Side-chain swaps in a minibinder against a colicin E3-like ribonuclease domain

The target is a bacterial colicin E3-like ribonuclease domain-containing protein.

Target sequence: MIAEVQQERSGCAILFHPHEGENNLTRLPIPKPSILDECDYLGAFSGERRWRSLDCKRLYTWDSLHGEIEVFNARGKHLGSVDPVTGALLKDAVRGRTIDV

Starting binder sequence: QQQKKLSPTQRKLLQYRAQNPGDTKGFMKLFNDFLDDIEEIVEAADAAASGAAAAKKKKKKKA

This is the structural model for those sequences.
């Protein structure tokens, strides 16, 4: 009995194109437009891209796994995560989460 | 929690975008103000956790 069309499950596996880093297909692109377009790109720090707000009060990183902007203050303390397009708060600050500044 | 996180400020952000769809700079100003509020809350919570935890209860009085 094949009431479940579960073979469409492999449709998600179509994202396993070898060029995208062999199973790094969980990486979500930064949408266009996004809040990061209004920030200064600082480069990669320990392999993670980082942006800074124009008022220099915030640092952002891109969470390519969840498609979210992680938000930190200028001292590197985590403030939460936000939607890259709407700015909606998606997650609260995680105590102890930091980035090197 | 879809609408509990700072809903009034978040609602203001969304309303601004609806009223001013091409004004990215104004939106970013309100967004940064929202993050200022978030940081203040986080810093206050951190200060309470690190400072108030120190108990120094000495009820030894003599005059």
């Amino acid at each position: 009995m094949i009431a479940e069309v579960q073979q469409e499950r492999s449709g998600c596996a179509i994202l396993f194109h070898p060029h995208e880093g062999e199973n790094n297909l969980t990486r979500l692109p930064i949408p266009k437009p996004s809040i990061l377009d209004e920030c200064d790109y600082l480069g990669a720090f320990s392999g993670e891209r980082r942006w800074r707000s124009l008022d220099c009060k915030r640092l952002y990183t891109w969470d390519s796994l969840h498609g979210e902007i992680e938000v930190f203050n200028a001292r590197g303390k985590h403030l939460g995560s936000v939607d890259p397009v709407t700015g909606a708060l998606l997650k609260d600050a995680v105590r102890g989460r930091t980035i090197d500044v | 929690q879809q609408q509990k996180k700072l809903s009034p400020t978040q609602r203001k952000l969304l309303q601004y975008r609806a009223q001013n769809p091409g004004d990215t700079k104004g939106f970013m100003k309100l967004f940064n103000d929202f993050l200022d509020d978030i940081e203040e809350i986080v810093e206050a919570a951190d200060a309470a956790a690190s400072g108030a935890a120190a108990a120094k209860k000495k009820k030894k009085k003599k005059a």

All structures and binding effects described here are computed, and none has been measured.

1. The first trial, E39D, shortens a binder glutamate that forms a salt bridge with target R58, hydrogen-bonds to N73 and packs against N73 and L79. Predicted binding is unchanged. Aspartate keeps all of these contacts while a few others shift elsewhere, so either acid appears to serve. The starting design remains the best design so far.

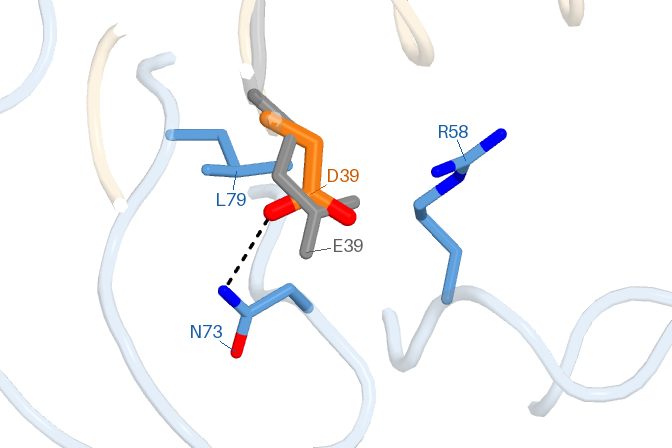
E39D beside target R58, N73 and L79, with the old side chain gray, the new one orange and target residues blue. Throughout, dashed lines are the polar contacts of just the one model drawn; the discussion ignores those that don't recur across predictions.

2. L13M replaces a leucine in the binder's first helix that has no steady contact with the target. The variant ranks about the same and is not kept. Methionine reaches target G87, but binder Q10 loses its packing on A88, and the two changes may offset each other.

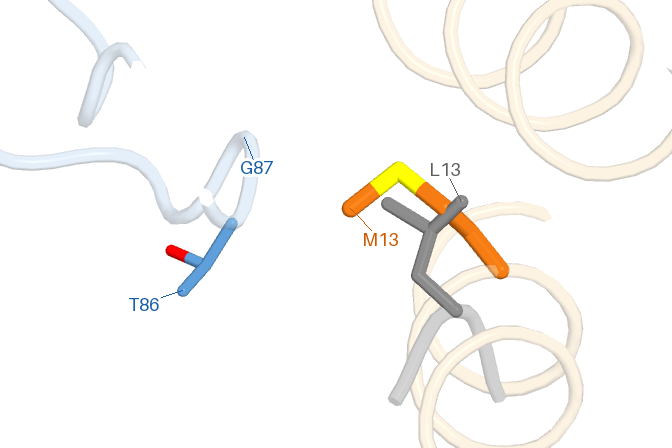
L13M with target T86 and G87.

3. E43S/A45S alters the second helix, where binder E43 pairs with target R75 and A45 only grazes R95. No change in binding is predicted, and the pair is set aside. S43 loses the salt bridge, while S45 hydrogen-bonds to R95 and binder V42 gains packing on K77. Either the bridge contributes little or the new contacts compensate.

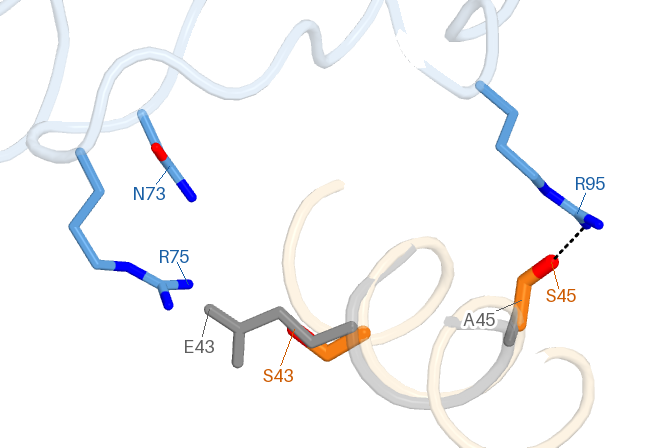
E43S/A45S with target N73, R75 and R95.

4. K29E/D33E changes two second-helix residues, neither in steady contact with the target. The design ranks level with the start, which stays in place. The glutamates find no partners either, which probably explains why even a charge reversal goes unnoticed.

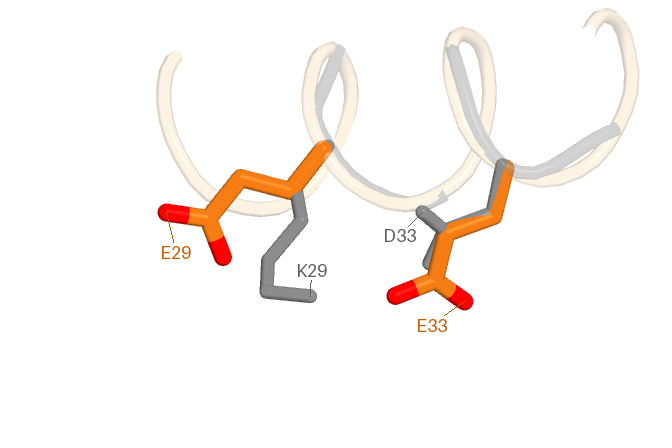
K29E/D33E, with no target residue close enough to draw.

5. K5A/A45G trims binder K5, a loop residue without a steady partner, and A45, which brushes target R95. Predicted binding stays where it was, and neither swap is retained. The new residues make no lasting contact, suggesting that the old side chains add little.

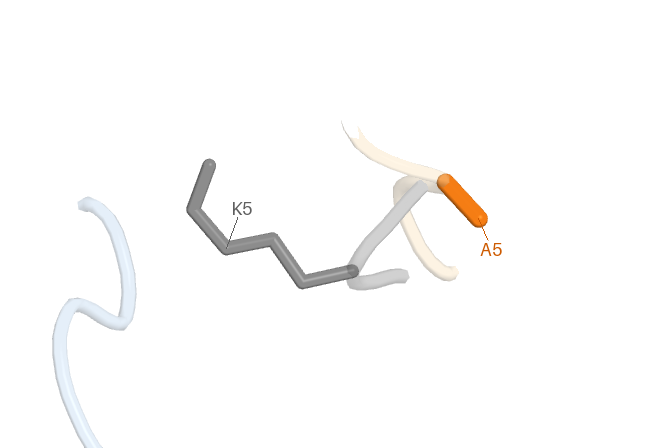
K5A, with the old binder laid onto the new pose and no target residue close enough to draw.

6. In I38H/D46L, the binder gives up an isoleucine packed on target L79 and an aspartate bridging to K77 and R95. The result ranks about the same and is not carried forward. H38 packs on L79 and L89 and hydrogen-bonds to the L79 backbone, while L46 rests against R95. These contacts, with new packing of binder F27 on T86, may balance the lost salt bridges.

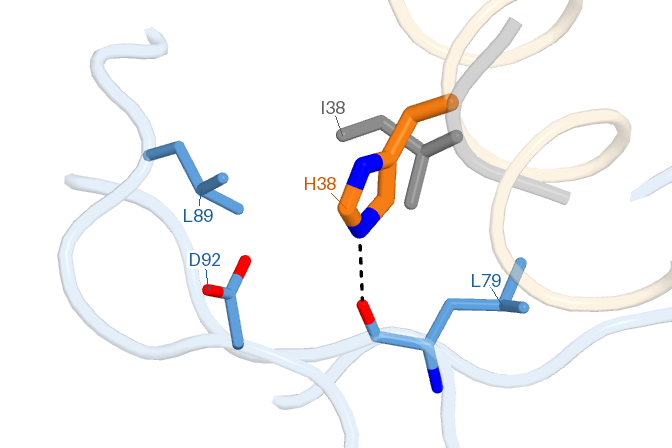
I38H with target L79, L89 and D92.

7. K5N returns to the binder's loop lysine, which has no regular contact with the target. Predicted binding is unchanged, so lysine stays. Asparagine, like alanine, finds no partner, and the position seems indifferent to these side chains.

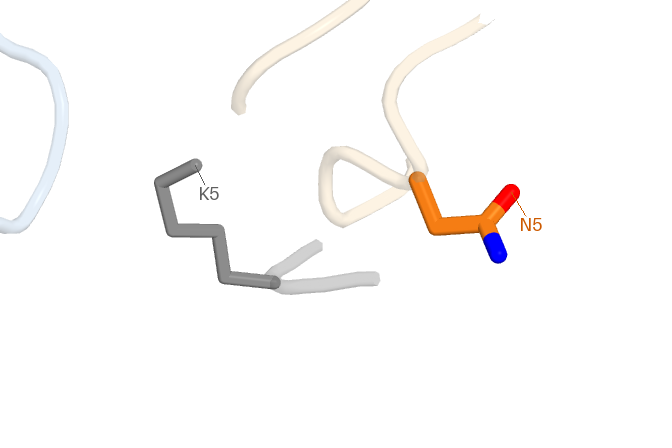
K5N, with the old binder laid onto the new pose and no target residue near enough to show.

8. N32Q lengthens a second-helix residue that lies just within reach of target D55, R58 and Y60. The variant ranks no better or worse and is dropped. Glutamine packs on D55 and hydrogen-bonds to Y60, while binder Q10 loses contact with A88. An added hydrogen bond does not necessarily bring a net gain.

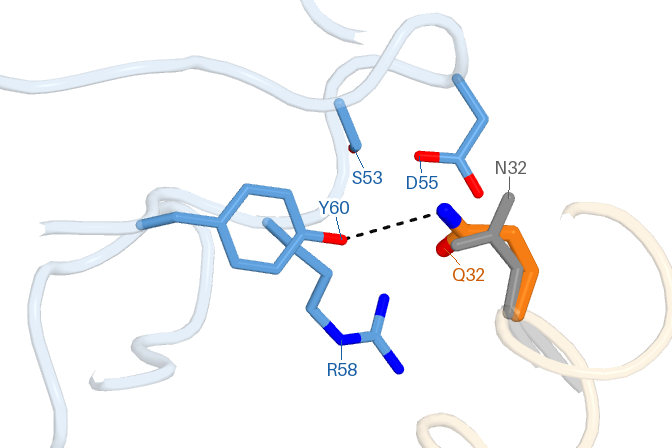
N32Q with target S53, D55, R58 and Y60.

9. N32R puts a positive charge in place of the same asparagine, at the fringe of target D55, R58 and Y60. This design is expected to bind about as well as the start, which is retained. Arginine packs on D55 and forms a salt bridge with it. As with glutamine, the cost of taking polar groups out of water may cancel the benefit.

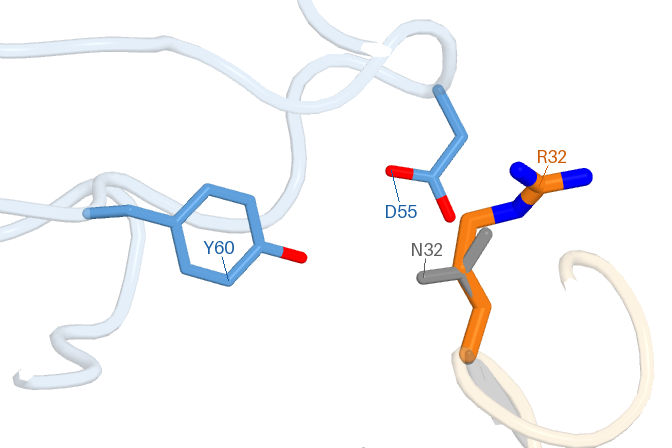
N32R with target D55 and Y60.

10. L35N/D46I replaces binder L35, which packs on target R58, Y60 and V71 and makes a backbone hydrogen bond to R58, and D46, the partner of K77 and R95. The pair ranks far worse and is discarded. No reliable pose emerges, so there are no new contacts to interpret. The tolerance of leucine at 46 in trial 6 casts suspicion on the short, polar N35, but neither swap is tested alone.

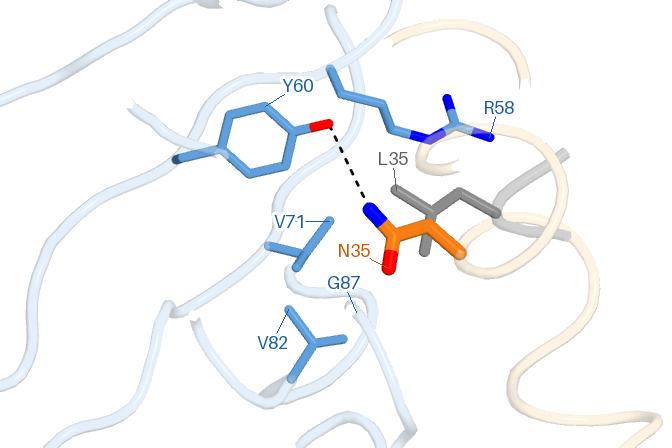
L35N with target R58, Y60, V71, V82 and G87.

11. L35Q exchanges that same leucine, set against target R58, Y60 and V71, for glutamine. Predicted binding is improved, and this becomes the best design so far. Q35 shows steady packing only on R58, so the contacts do not explain the gain. Possibly a long side chain with a polar tip suits a site bordered by arginine and tyrosine.

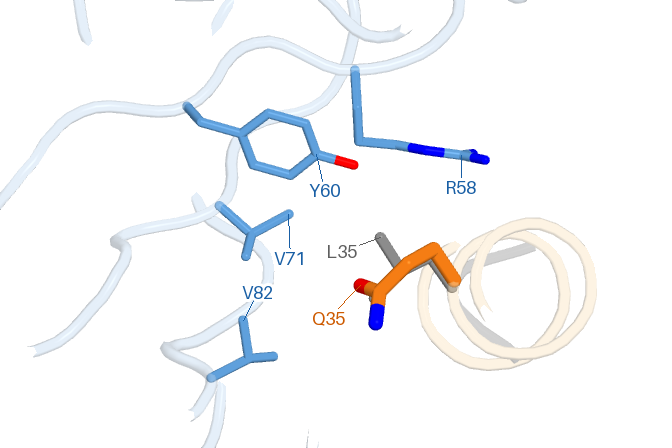
L35Q with target R58, Y60, V71 and V82.

12. F27H/I38A removes two hydrophobic side chains from the binder's second helix: F27 lies on target I35, and I38 now lies on L79 and L89. A much weaker binder is expected, and the pair is rejected. The model cannot place it with confidence. Loss of nonpolar packing is a plausible cause, though it cannot be assigned to one swap.

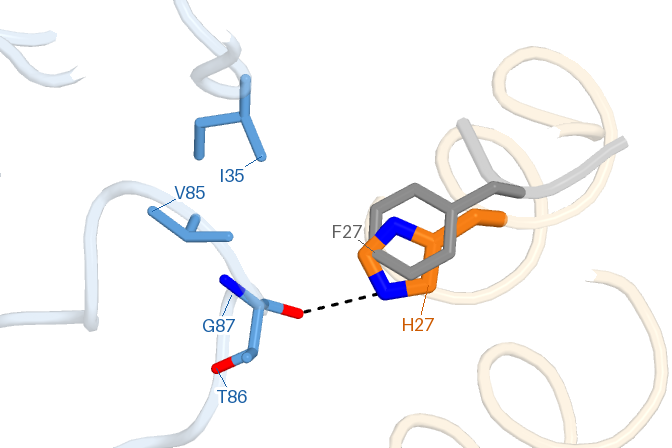
F27H with target I35, V85, T86 and G87.

13. F31Y/E39A adds a hydroxyl to binder F31, which packs on target I35, V82 and G87, and truncates E39, which engages R58, N73 and L79. Predicted binding is greatly reduced, and neither swap is kept. The pose is again uncertain. The hydroxyl may fit poorly in a nonpolar site, the acid may be needed beside R58, or both.

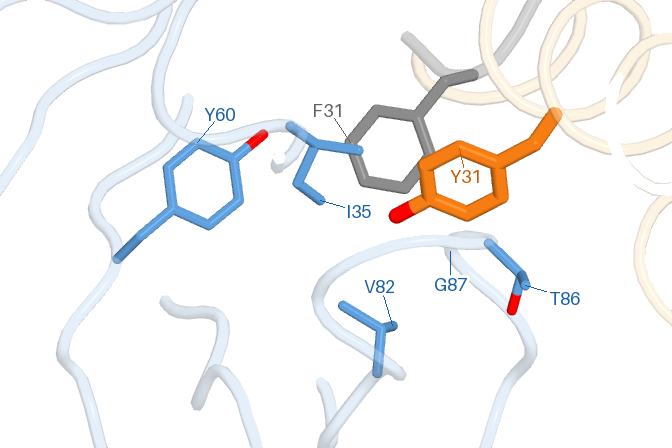
F31Y with target I35, Y60, V82, T86 and G87.

14. I38T places a smaller, more polar residue where the binder's isoleucine covers target L79 and L89. It ranks worse, so isoleucine stays. Threonine scarcely reaches L79 and leaves L89, and new packing of binder E39 on R58 does not make up for this. Since the design with histidine held its rank in trial 6, size may matter more here than strict hydrophobicity.

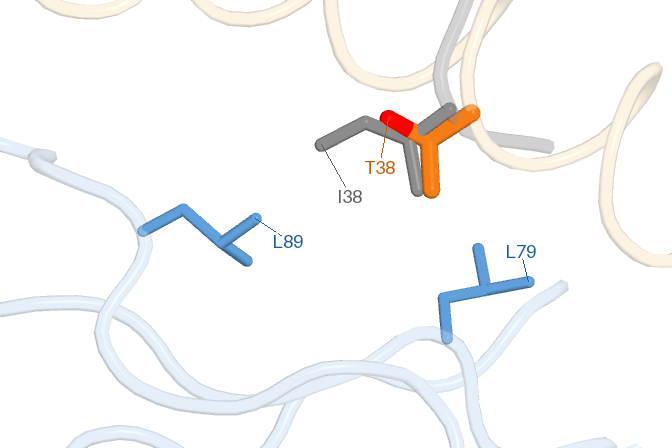
I38T with target L79 and L89.

15. R17Y/Q35V changes both helices, replacing binder R17, hydrogen-bonded to the backbone of target V85, and Q35, packed on R58. The design ranks far worse and is set aside. The binder adopts a different pose, in which Y17 has no steady contact and V35 only skims R75. Either lost interaction could have helped to hold the earlier pose.

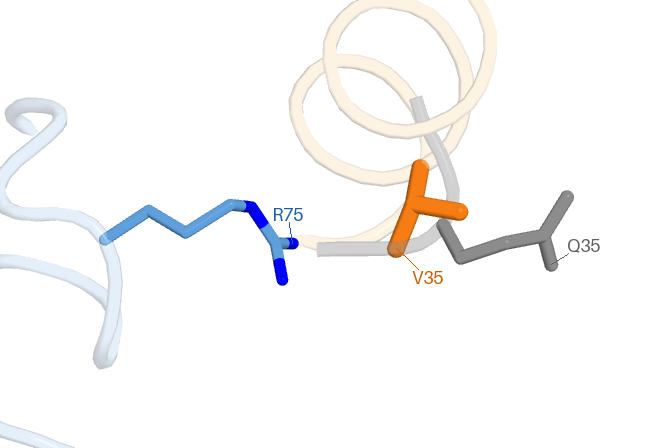
Q35V near target R75, with the old binder laid onto the new pose.

16. Q10E/Q15R alters the first helix, where binder Q10 packs on target A88 and Q15 has no steady partner. The result is expected to be a stronger binder and becomes the best design so far. E10 hydrogen-bonds to the backbone of L89, while R15 makes no lasting contact. Binder L14 gains packing on A88, F27 reaches T86 and Q35 hydrogen-bonds to Y60, although E39 stops packing on N73. A carboxylate is a good acceptor for a backbone amide, so E10 may seat the helix on this loop, but its effect is not separated from that of R15.

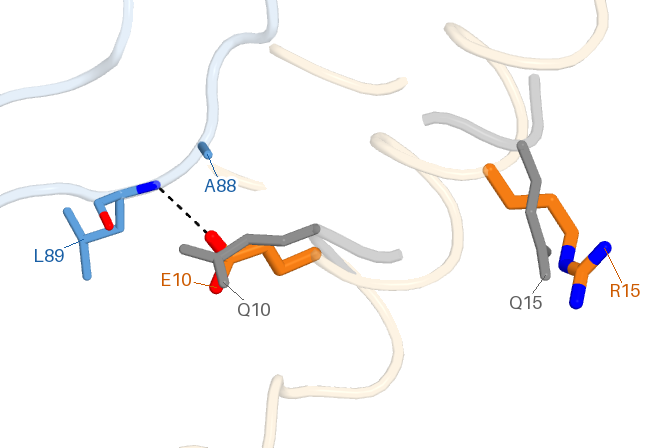
Q10E/Q15R with target A88 and L89.

17. Q35L restores the original leucine in place of a glutamine that now packs on target R58 and Y60, hydrogen-bonds to Y60 and makes a backbone hydrogen bond to R58. Predicted binding is reduced, and glutamine is retained. Leucine keeps the backbone bond and the packing and adds V71, but it cannot bond to Y60, and binder E39 loses its packing on R58. The polar tip may therefore be worth more than extra nonpolar contact, although the gain in trial 11 came without a steady bond to Y60.

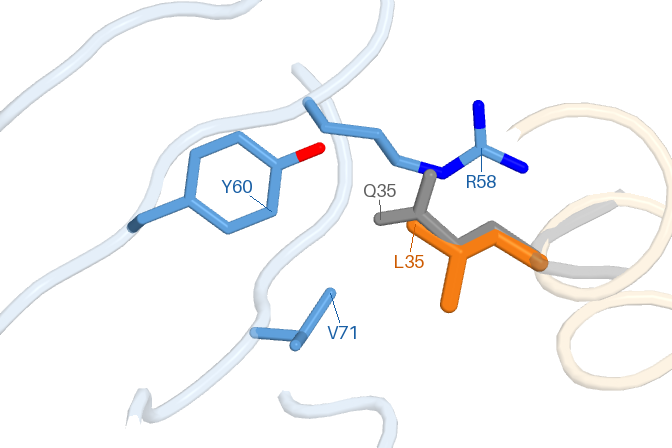
Q35L with target R58, Y60 and V71.

18. L13M/K60H replaces binder L13, which by now packs on target G87, and binder K60, a third-helix residue with no steady target contact. The pair ranks better and is carried forward. M13 also packs on G87 and H60 finds no partner, while binder F31 and E39 lose packing on target Y60 and R58, respectively. The contacts offer no explanation. L13M alone made no difference in trial 2, but in another background, so neither swap can take the credit.

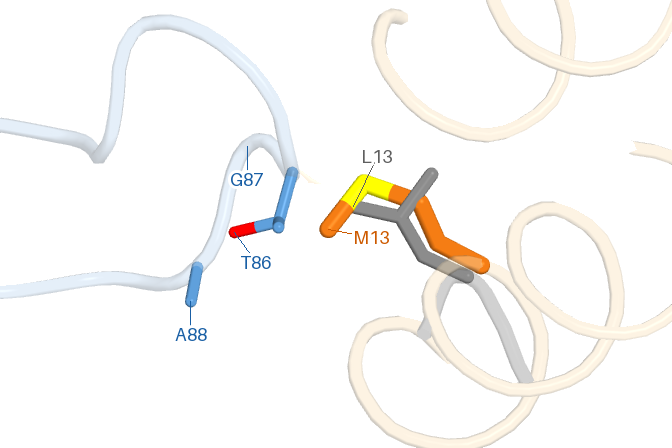
L13M with target T86, G87 and A88.

19. E10D shortens the binder glutamate that hydrogen-bonds to the backbone of target L89. A weaker binder is predicted, and glutamate stays. D10 keeps the bond and packs on A88, and binder I38 gains L89, but L14 loses T86 and A88 and F27 loses T86. The shorter side chain may preserve its bond only by shifting the helix at the expense of nearby packing.

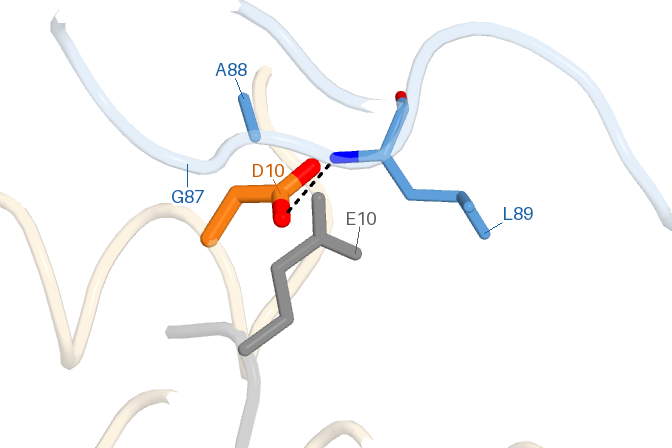
E10D with target G87, A88 and L89.

The best design overall is that of trial 18, which carries Q10E/L13M/Q15R/L35Q/K60H. It ranks far better than the start, and its interface is predicted with confidence.

Final binder sequence: QQQKKLSPTERKMLRYRAQNPGDTKGFMKLFNDFQDDIEEIVEAADAAASGAAAAKKKKHKKA

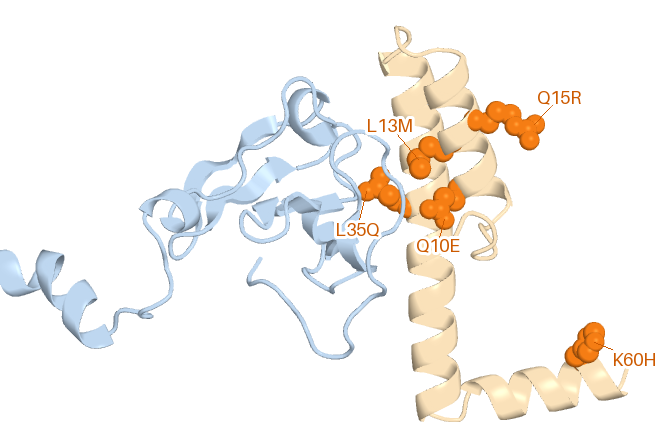
The final complex, with the target pale blue, the binder pale orange and the side chains that differ from the start shown as orange spheres.

Against this target, the predictions favor a binder that combines hydrophobic packing with well-placed polar groups. In the second helix, binder F27, M28 and F31 cover target I35, with F31 extending to V82 and G87, while F34 lies on L89 and I38 and V42 on L79. Position 38 appears to need bulk, and the phenylalanines at 27 and 31 are the safer choice, although they were changed only in paired swaps. Position 35 favors glutamine over leucine beside target R58 and Y60. Position 39 accepts either acid against R58 and N73, and binder D36 pairs with K57 and R58.

Along the target loop from V85 to L89, the favored arrangement has binder R17 bonding to the V85 backbone, K4 and E10 bonding to the L89 backbone, and M13 and L14 packing in between. Position 10 is better served by glutamate than by aspartate. The predictions argue against small residues at 38 and, less directly, against asparagine or valine at 35, a tyrosine at 17 or removal of the acid at 39. They give little reward for new polar contacts at 32, and the salt bridges at 43 and 46 appear replaceable.